Mutating a minibinder against a bacterial lyase/aldolase domain protein

The target is a bacterial aromatic amino acid beta-eliminating lyase/threonine aldolase domain-containing protein.

Target sequence: MLRKHGAEGLRNRLRRDLANAQWLKQQVDAEAHWERVAPVPLQTVCVRYHPPGMSTEQANQHMQNWVQRINESGKAYLTPAMLKQRWMVRVSIGSLLTEREDVTAVWELMKSEARR

Starting binder sequence: NNEFDAEKYQAEGERIADEIAEGARELLANGKISEDDYDFVEEVLVLARKDFAELLEETDDDEAVEEALASMRRIGEILLAQ

Folding the sequences together gives this model.
């Protein structure tokens, strides 16, 4: 039954997406100068990059710069937000980022652009 | 007054999660979902309640909270889909 398989397929996608979000959370937690901020439920990972030697305002501007480069490249879309005067980005799993390889590629892109 | 907004959001998040849990119990009881699907719903709700509670402790951004609530509703629709 196509309708029956469709609902099960949606649930299987959700299982994959949640596992990938949990994986990304673990990667961020393990990486120096990155932090998870305002944990949004389930398929979204909210992160901030703040290396030593930058003020909050400097880190905010730095994030705005590299996030803009990524979003303008068309390789990914990271949703900017502000929380208590701290810039952050939300990484949404399950639309453009569907497989572990896709999530890994975006995470590596974020790290390489943040270092520029 | 941020406490008033947080209490409202916490109640809304709890209501959404409770509705999903009740719907899943009814579907399981009626044989419309498997035990595996039911166990998955329970796993998702544990995660969602924990993440949402943590979000409310760390944010005063209404947009982030409303997006999280909308996400919980969409996921509930997926979990209970027939």
């Amino acid at each position: 039954m196509l309708r029956k398989h469709g609902a099960e397929g949606l649930r299987n996608r959700l299982r994959r997406d949640l596992a990938n979000a949990q994986w990304l959370k673990q990667q961020v937690d393990a990486e120096a100068h990155w932090e998870r901020v305002a944990p949004v439920p389930l398929q979204t990972v909210c992160v901030r990059y703040h290396p030593p030697g930058m003020s909050t305002e400097q880190a905010n501007q730095h994030m705005q710069n590299w996030v803009q480069r990524i979003n303008e490249s068309g390789k990914a879309y990271l949703t900017p937000a502000m929380l208590k005067q701290r810039w952050m980005v939300r990484v949404s799993i399950g639309s453009l980022l569907t497989e572990r390889e896709d999530v890994t590629a975006v995470w590596e892109l974020m790290k390489s652009e943040a270092r520029r | 007054n941020n406490e008033f907004d947080a209490e409202k959001y916490q109640a809304e998040g709890e209501r959404i999660a409770d509705e999903i849990a009740e719907g899943a119990r009814e579907l399981l009881a009626n044989g419309k979902i498997s035990e595996d699907d039911y166990d998955f719903v329970e796993e998702v709700l544990v995660l969602a309640r924990k993440d949402f509670a943590e979000l409310l402790e760390e944010t005063d951004d209404d947009e982030a909270v409303e997006e999280a609530l909308a996400s919980m509703r969409r996921i509930g629709e997926i979990l209970l889909a027939q």

All structures and outcomes here come from a structural model and remain unverified by experiment.

What happens with tryptophan in place of Asp37 and isoleucine in place of Asp51, both in the binder's second helix?

Prediction: Predicted affinity falls sharply, and the starting design remains the current lead. Asp37 forms salt bridges with target Arg11 and Arg15, and Asp51 with target Lys25. Neither hydrophobic replacement can pair with a positive charge, a plausible cause, but the mutant has no reliable pose to inspect.

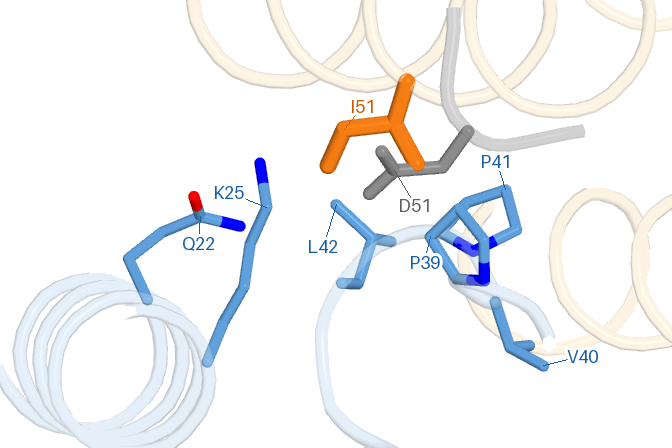
Isoleucine (orange) in place of Asp51 (gray), with target residues in blue, including Lys25, Pro41 and Leu42. These views use one predicted model apiece and draw its polar contacts as dashes; the text follows the consensus of the predictions, so the two can differ.

How does the binder fare with glutamine in place of Glu58, late in the second helix?

Prediction: Predicted affinity is about the same, and the mutation is not kept. Both side chains lie against target Ala38 and hydrogen-bond to its backbone, which apparently requires no charge.

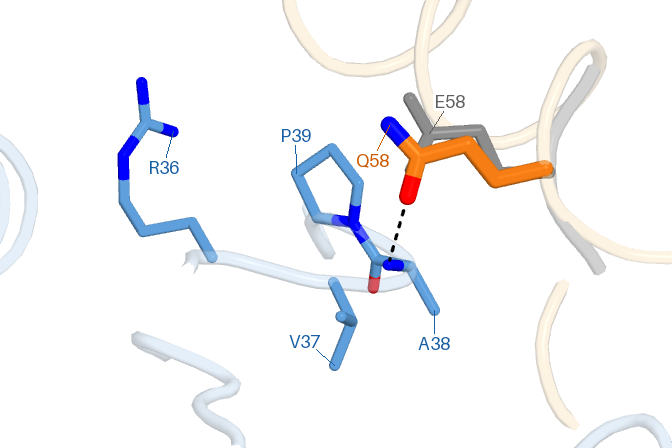
Glutamine in place of Glu58, near target Ala38 and Pro39.

What about alanine in place of Leu47, midway along that helix?

Prediction: The modelled interaction hardly changes, so leucine stays. It only grazes target Gln22 and Leu42, and alanine, with no lasting contact, seems to give up little.

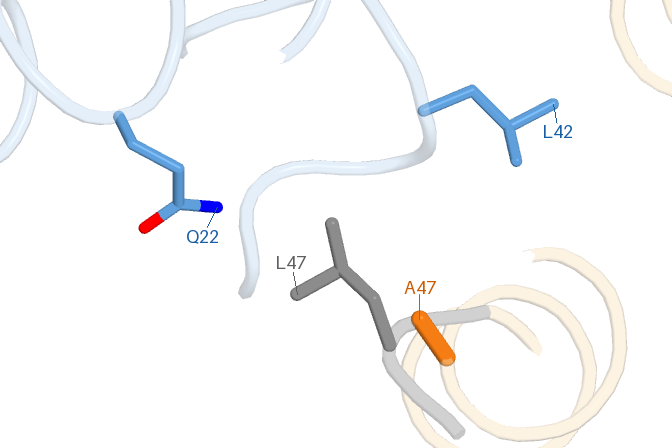
Alanine in place of Leu47, near target Gln22 and Leu42.

What follows from phenylalanine in place of both Ala64 and Ala68, in the third helix?

Prediction: The pair is predicted to stabilize the complex, and this mutant becomes the current lead. Ala64 has no stable contact, whereas Phe64 reaches the target strand at Ala81, Met82 and Leu83. Position 68 shifts from target Pro41 to Pro39 and Val40, while binder Ser71 picks up Pro41. The rings probably bury more nonpolar surface, though their separate shares are unknown.

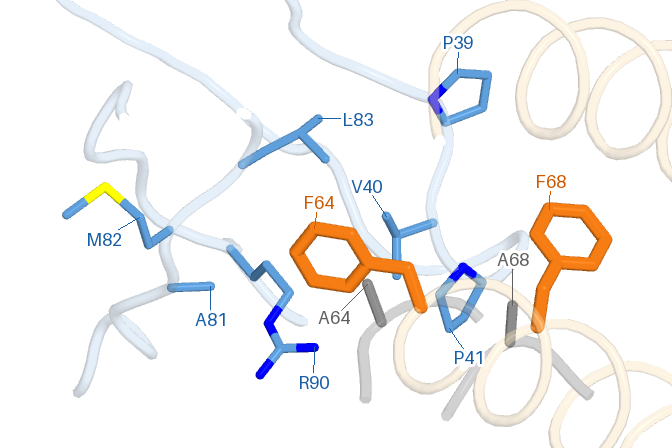
Phenylalanines in place of Ala64 and Ala68, near target Pro39 to Pro41 and Ala81 to Leu83.

What is the effect of alanine in place of Asp51 and leucine in place of the new Phe64?

Prediction: Predicted affinity holds roughly level, and neither mutation is adopted. Ala51 gives up the salt bridge to target Lys25, and Leu64 rests on target Arg90 instead of Ala81 to Leu83. Unless the effects cancel, neither that bridge nor a ring at 64 seems essential.

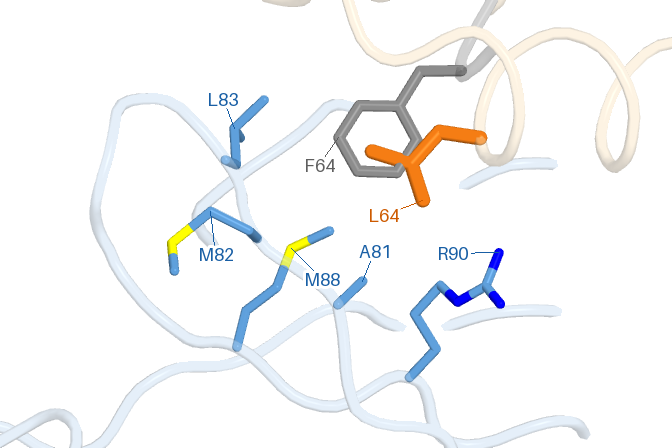
Leucine in place of Phe64, near target Ala81, Met82, Leu83 and Arg90.

What does asparagine in place of Thr59 do, in the loop after the second helix?

Prediction: The modelled interaction is about as strong, and the current lead stands. Threonine skims target Leu83 and Lys84, while asparagine sits against Leu83, a closer contact that brings no evident benefit.

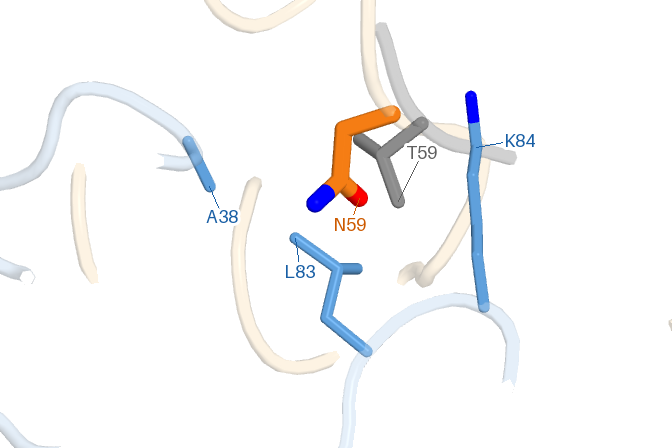
Asparagine in place of Thr59, near target Leu83 and Lys84.

How do valine in place of Leu55 (second helix) and aspartate in place of Glu67 (third helix) compare?

Prediction: Predicted affinity scarcely moves, and both are set aside. Val55 settles on target Pro39, which leucine only brushes. The shorter Asp67 loses contact with target Val40 but retains the salt bridge to target Arg90, so small gains and losses may balance.

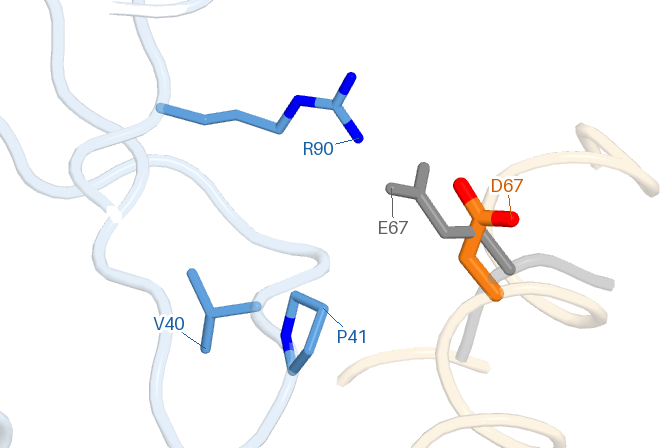
Aspartate in place of Glu67, near target Val40, Pro41 and Arg90.

What happens with phenylalanine in place of Ile78, in the third helix, and glutamate in place of the terminal Gln82?

Prediction: The modelled interaction gets much weaker, and the mutant is dropped. Ile78 nestles against Leu10, Arg11 and Leu14 on a target helix, but Phe78 only grazes the last two. Position 82 makes glancing contact either way, so a poorly fitting ring is the likelier cause.

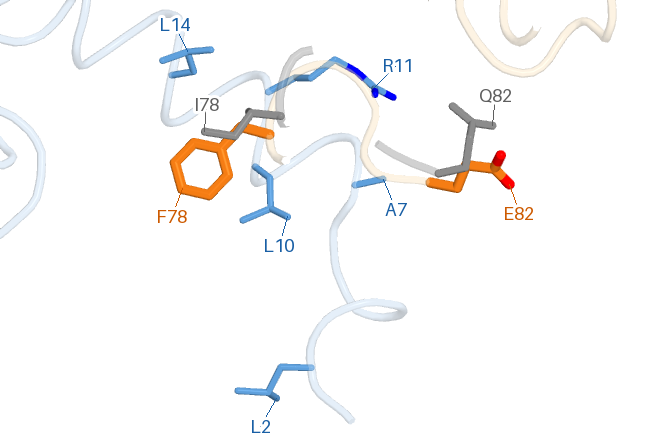
Phenylalanine in place of Ile78 and glutamate in place of Gln82, near target Ala7, Leu10, Arg11 and Leu14.

What comes of isoleucine in place of Glu67 and phenylalanine in place of Leu79, both in the third helix?

Prediction: The pair is predicted to destabilize the complex greatly and is discarded. Ile67 loses the salt bridge to target Arg90 and the contact with target Val40. Phe79 retains leucine's backbone hydrogen bond to target Arg11 and its contact with target Leu14, and adds packing against Arg11. The visible loss is at 67, though the ring may also contribute.

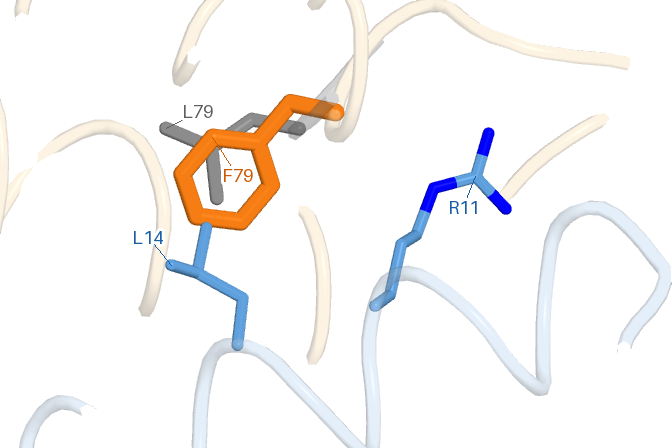
Phenylalanine in place of Leu79, near target Arg11 and Leu14.

And glutamine in place of Glu67, on its own?

Prediction: Predicted affinity is essentially unchanged, and glutamate stays. A hydrogen bond to target Arg90 replaces the salt bridge, and the contact with target Val40 goes. Taken with the aspartate and isoleucine mutants, this suggests that position 67 needs a polar group, charged or not.

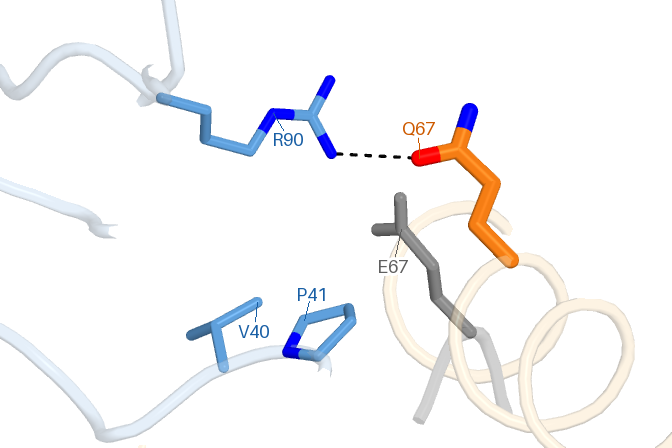
Glutamine in place of Glu67, near target Val40, Pro41 and Arg90.

What results from alanine in place of Val41 and glutamine in place of Leu47, both in the second helix?

Prediction: Predicted affinity rises, making this mutant the current lead. Binder position 41 has no lasting target contact before or after, and Gln47 lies against target Leu42, as leucine does by this stage. Elsewhere, binder Ile78 gains a backbone hydrogen bond to target Arg11, while the salt bridge from binder Asp51 to target Lys25 disappears. The contacts do not clearly explain the gain.

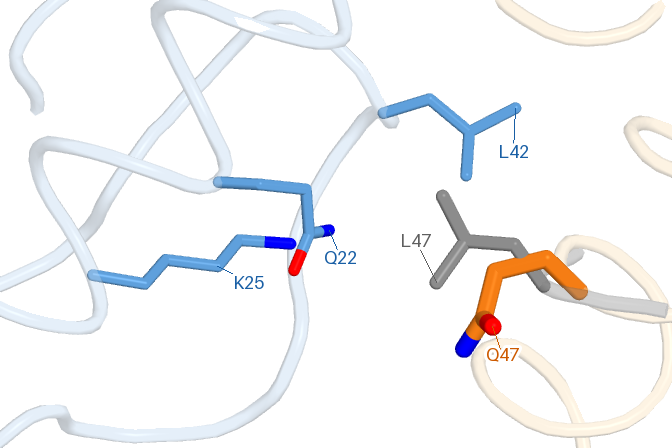
Glutamine in place of Leu47, near target Gln22, Lys25 and Leu42.

What does glutamate in place of neighbouring Ala48 do?

Prediction: The modelled interaction gets stronger, and this mutant takes over as the current lead. Alanine now hardly reaches target Leu42, whereas glutamate lies against it, even as binder Ile75 loses that contact. No new salt bridge appears, so the benefit may come from the side chain's longer carbon stem.

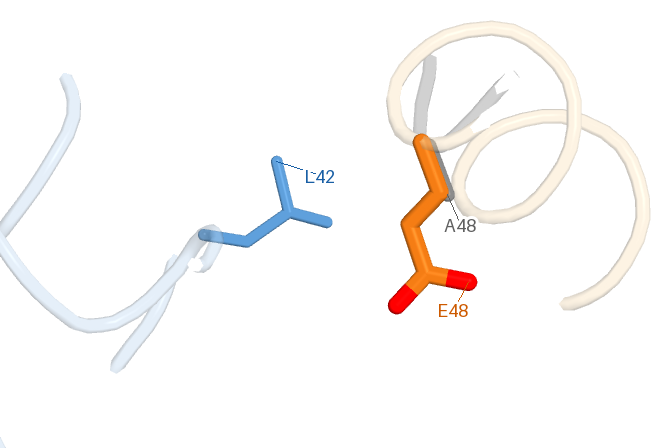
Glutamate in place of Ala48, near target Leu42.

How does the binder fare with aspartate in place of Ile33, in the loop before the second helix, and valine in place of Ala81, in its tail?

Prediction: Predicted affinity is far lower, so neither is retained. Asp33 turns a faint contact with target Arg11 into a salt bridge, and Val81 adds target Leu10 to alanine's contacts with target Ala7 and Arg11. However, binder Asp36 and Ile78 lose backbone hydrogen bonds to target Arg15 and Arg11, respectively. The new contacts may disturb the existing fit around these arginines.

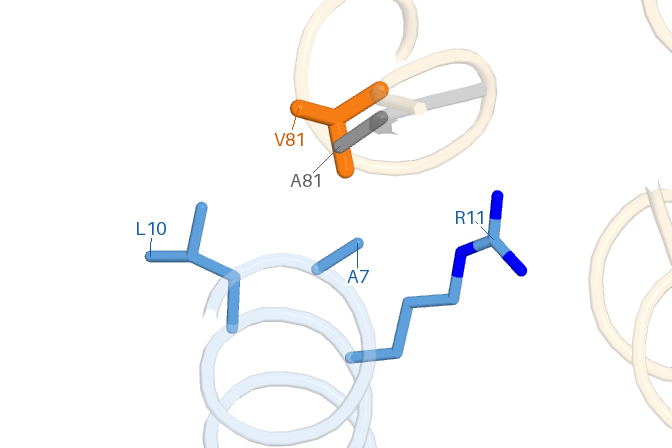
Valine in place of Ala81, near target Ala7, Leu10 and Arg11.

What about tyrosine in place of Arg74, in the third helix, together with phenylalanine in place of Leu79?

Prediction: These mutations are predicted to destabilize the complex and are left behind. Tyr74 just brushes target Gln43, where arginine has no stable contact, and Phe79 preserves leucine's contacts with target Arg11 and Leu14, so the contacts offer no explanation. Both mutants carrying Phe79 lose ground, but neither tests it alone.

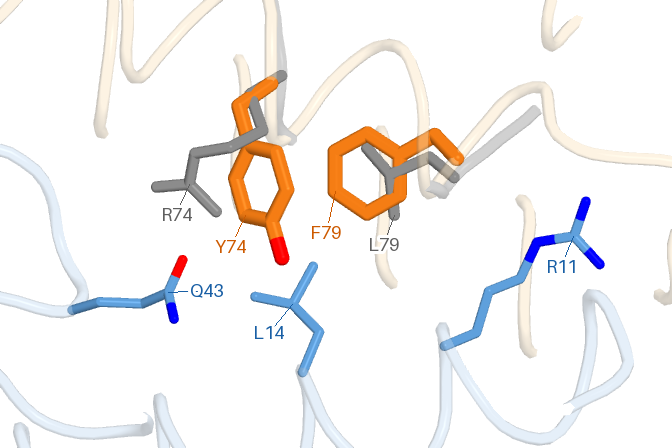
Tyrosine in place of Arg74 and phenylalanine in place of Leu79, near target Arg11, Leu14 and Gln43.

What happens with glutamate in place of Asp37, in the second helix?

Prediction: Predicted affinity falls, and aspartate stays. It bridges both target Arg11 and Arg15, while glutamate pairs only with Arg11, and binder Asp36 loses its backbone hydrogen bond to Arg15. The charge is identical, so side-chain length appears to matter.

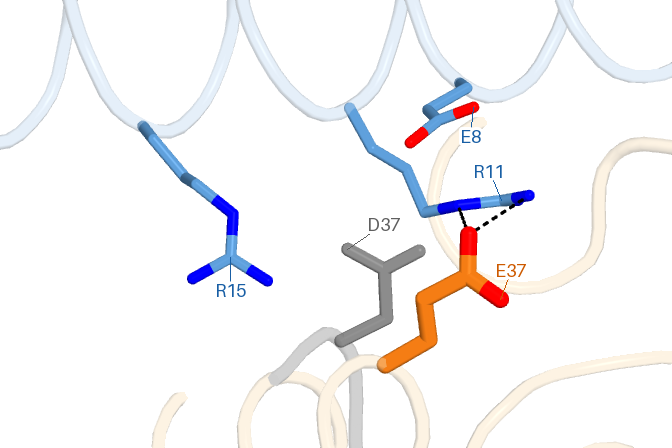
Glutamate in place of Asp37, near target Glu8, Arg11 and Arg15.

What is the effect of tyrosine in place of Phe40 and isoleucine in place of Val44, in the same helix?

Prediction: The modelled interaction gets weaker, and the current lead is retained. Phe40 lies across target Leu14, Arg15 and Leu18, but Tyr40 holds only Arg15. Ile44 firms up valine's slight contacts with target Leu18 and Leu42. The added hydroxyl may suit the leucines poorly, or the bulkier isoleucine may displace the ring.

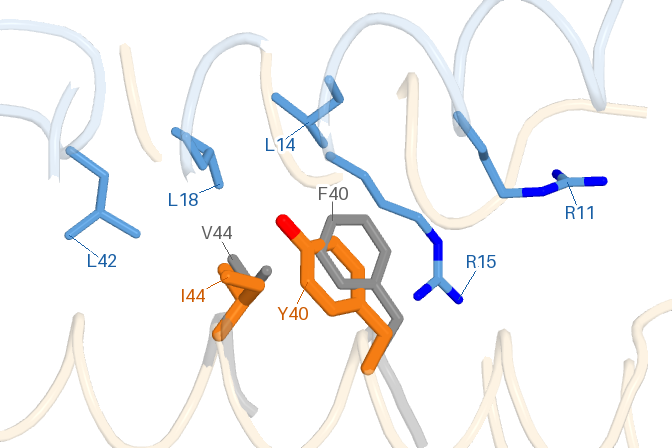
Tyrosine in place of Phe40 and isoleucine in place of Val44, near target Leu14, Arg15, Leu18 and Leu42.

The best design overall carries five mutations, Ala41, Gln47, Glu48, Phe64 and Phe68, and its predicted affinity is far higher than that of the starting design.

Final binder sequence: NNEFDAEKYQAEGERIADEIAEGARELLANGKISEDDYDFAEEVLVQERKDFAELLEETDDDEFVEEFLASMRRIGEILLAQ

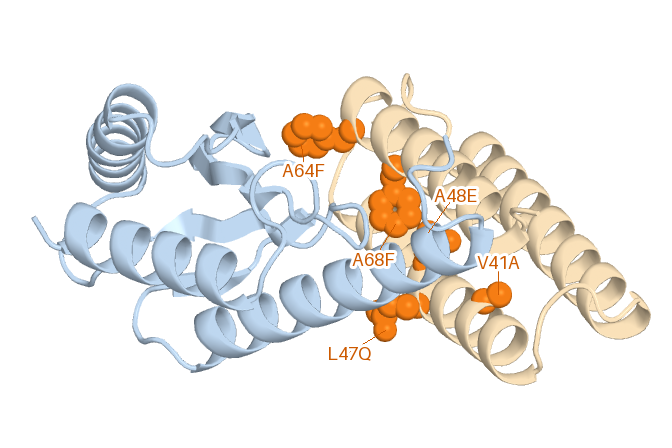
The final complex, with the target pale blue, the binder pale orange and the mutated side chains as orange spheres.

Against the target helix bearing Arg11, Leu14 and Arg15, the predictions favor a short acidic side chain at binder position 37 to bridge both arginines. They also favor keeping the nonpolar Phe40, Ile75, Ile78 and Leu79 around target Leu14, with the binder's backbone near its C-terminus hydrogen-bonding to target Arg11.

Across the target's Pro39 to Leu42 loop and Ala81 to Leu83 strand, they favor large hydrophobic side chains at binder positions 64 and 68, a long one such as glutamate at 48, and a polar partner for target Arg90 at 67.

They disfavor lengthening binder Asp37. On the less certain evidence of paired mutations, they also disfavor tryptophan at 37, tyrosine at 40, isoleucine at 67, rings at 78 or 79, and aspartate at 33 combined with valine at 81.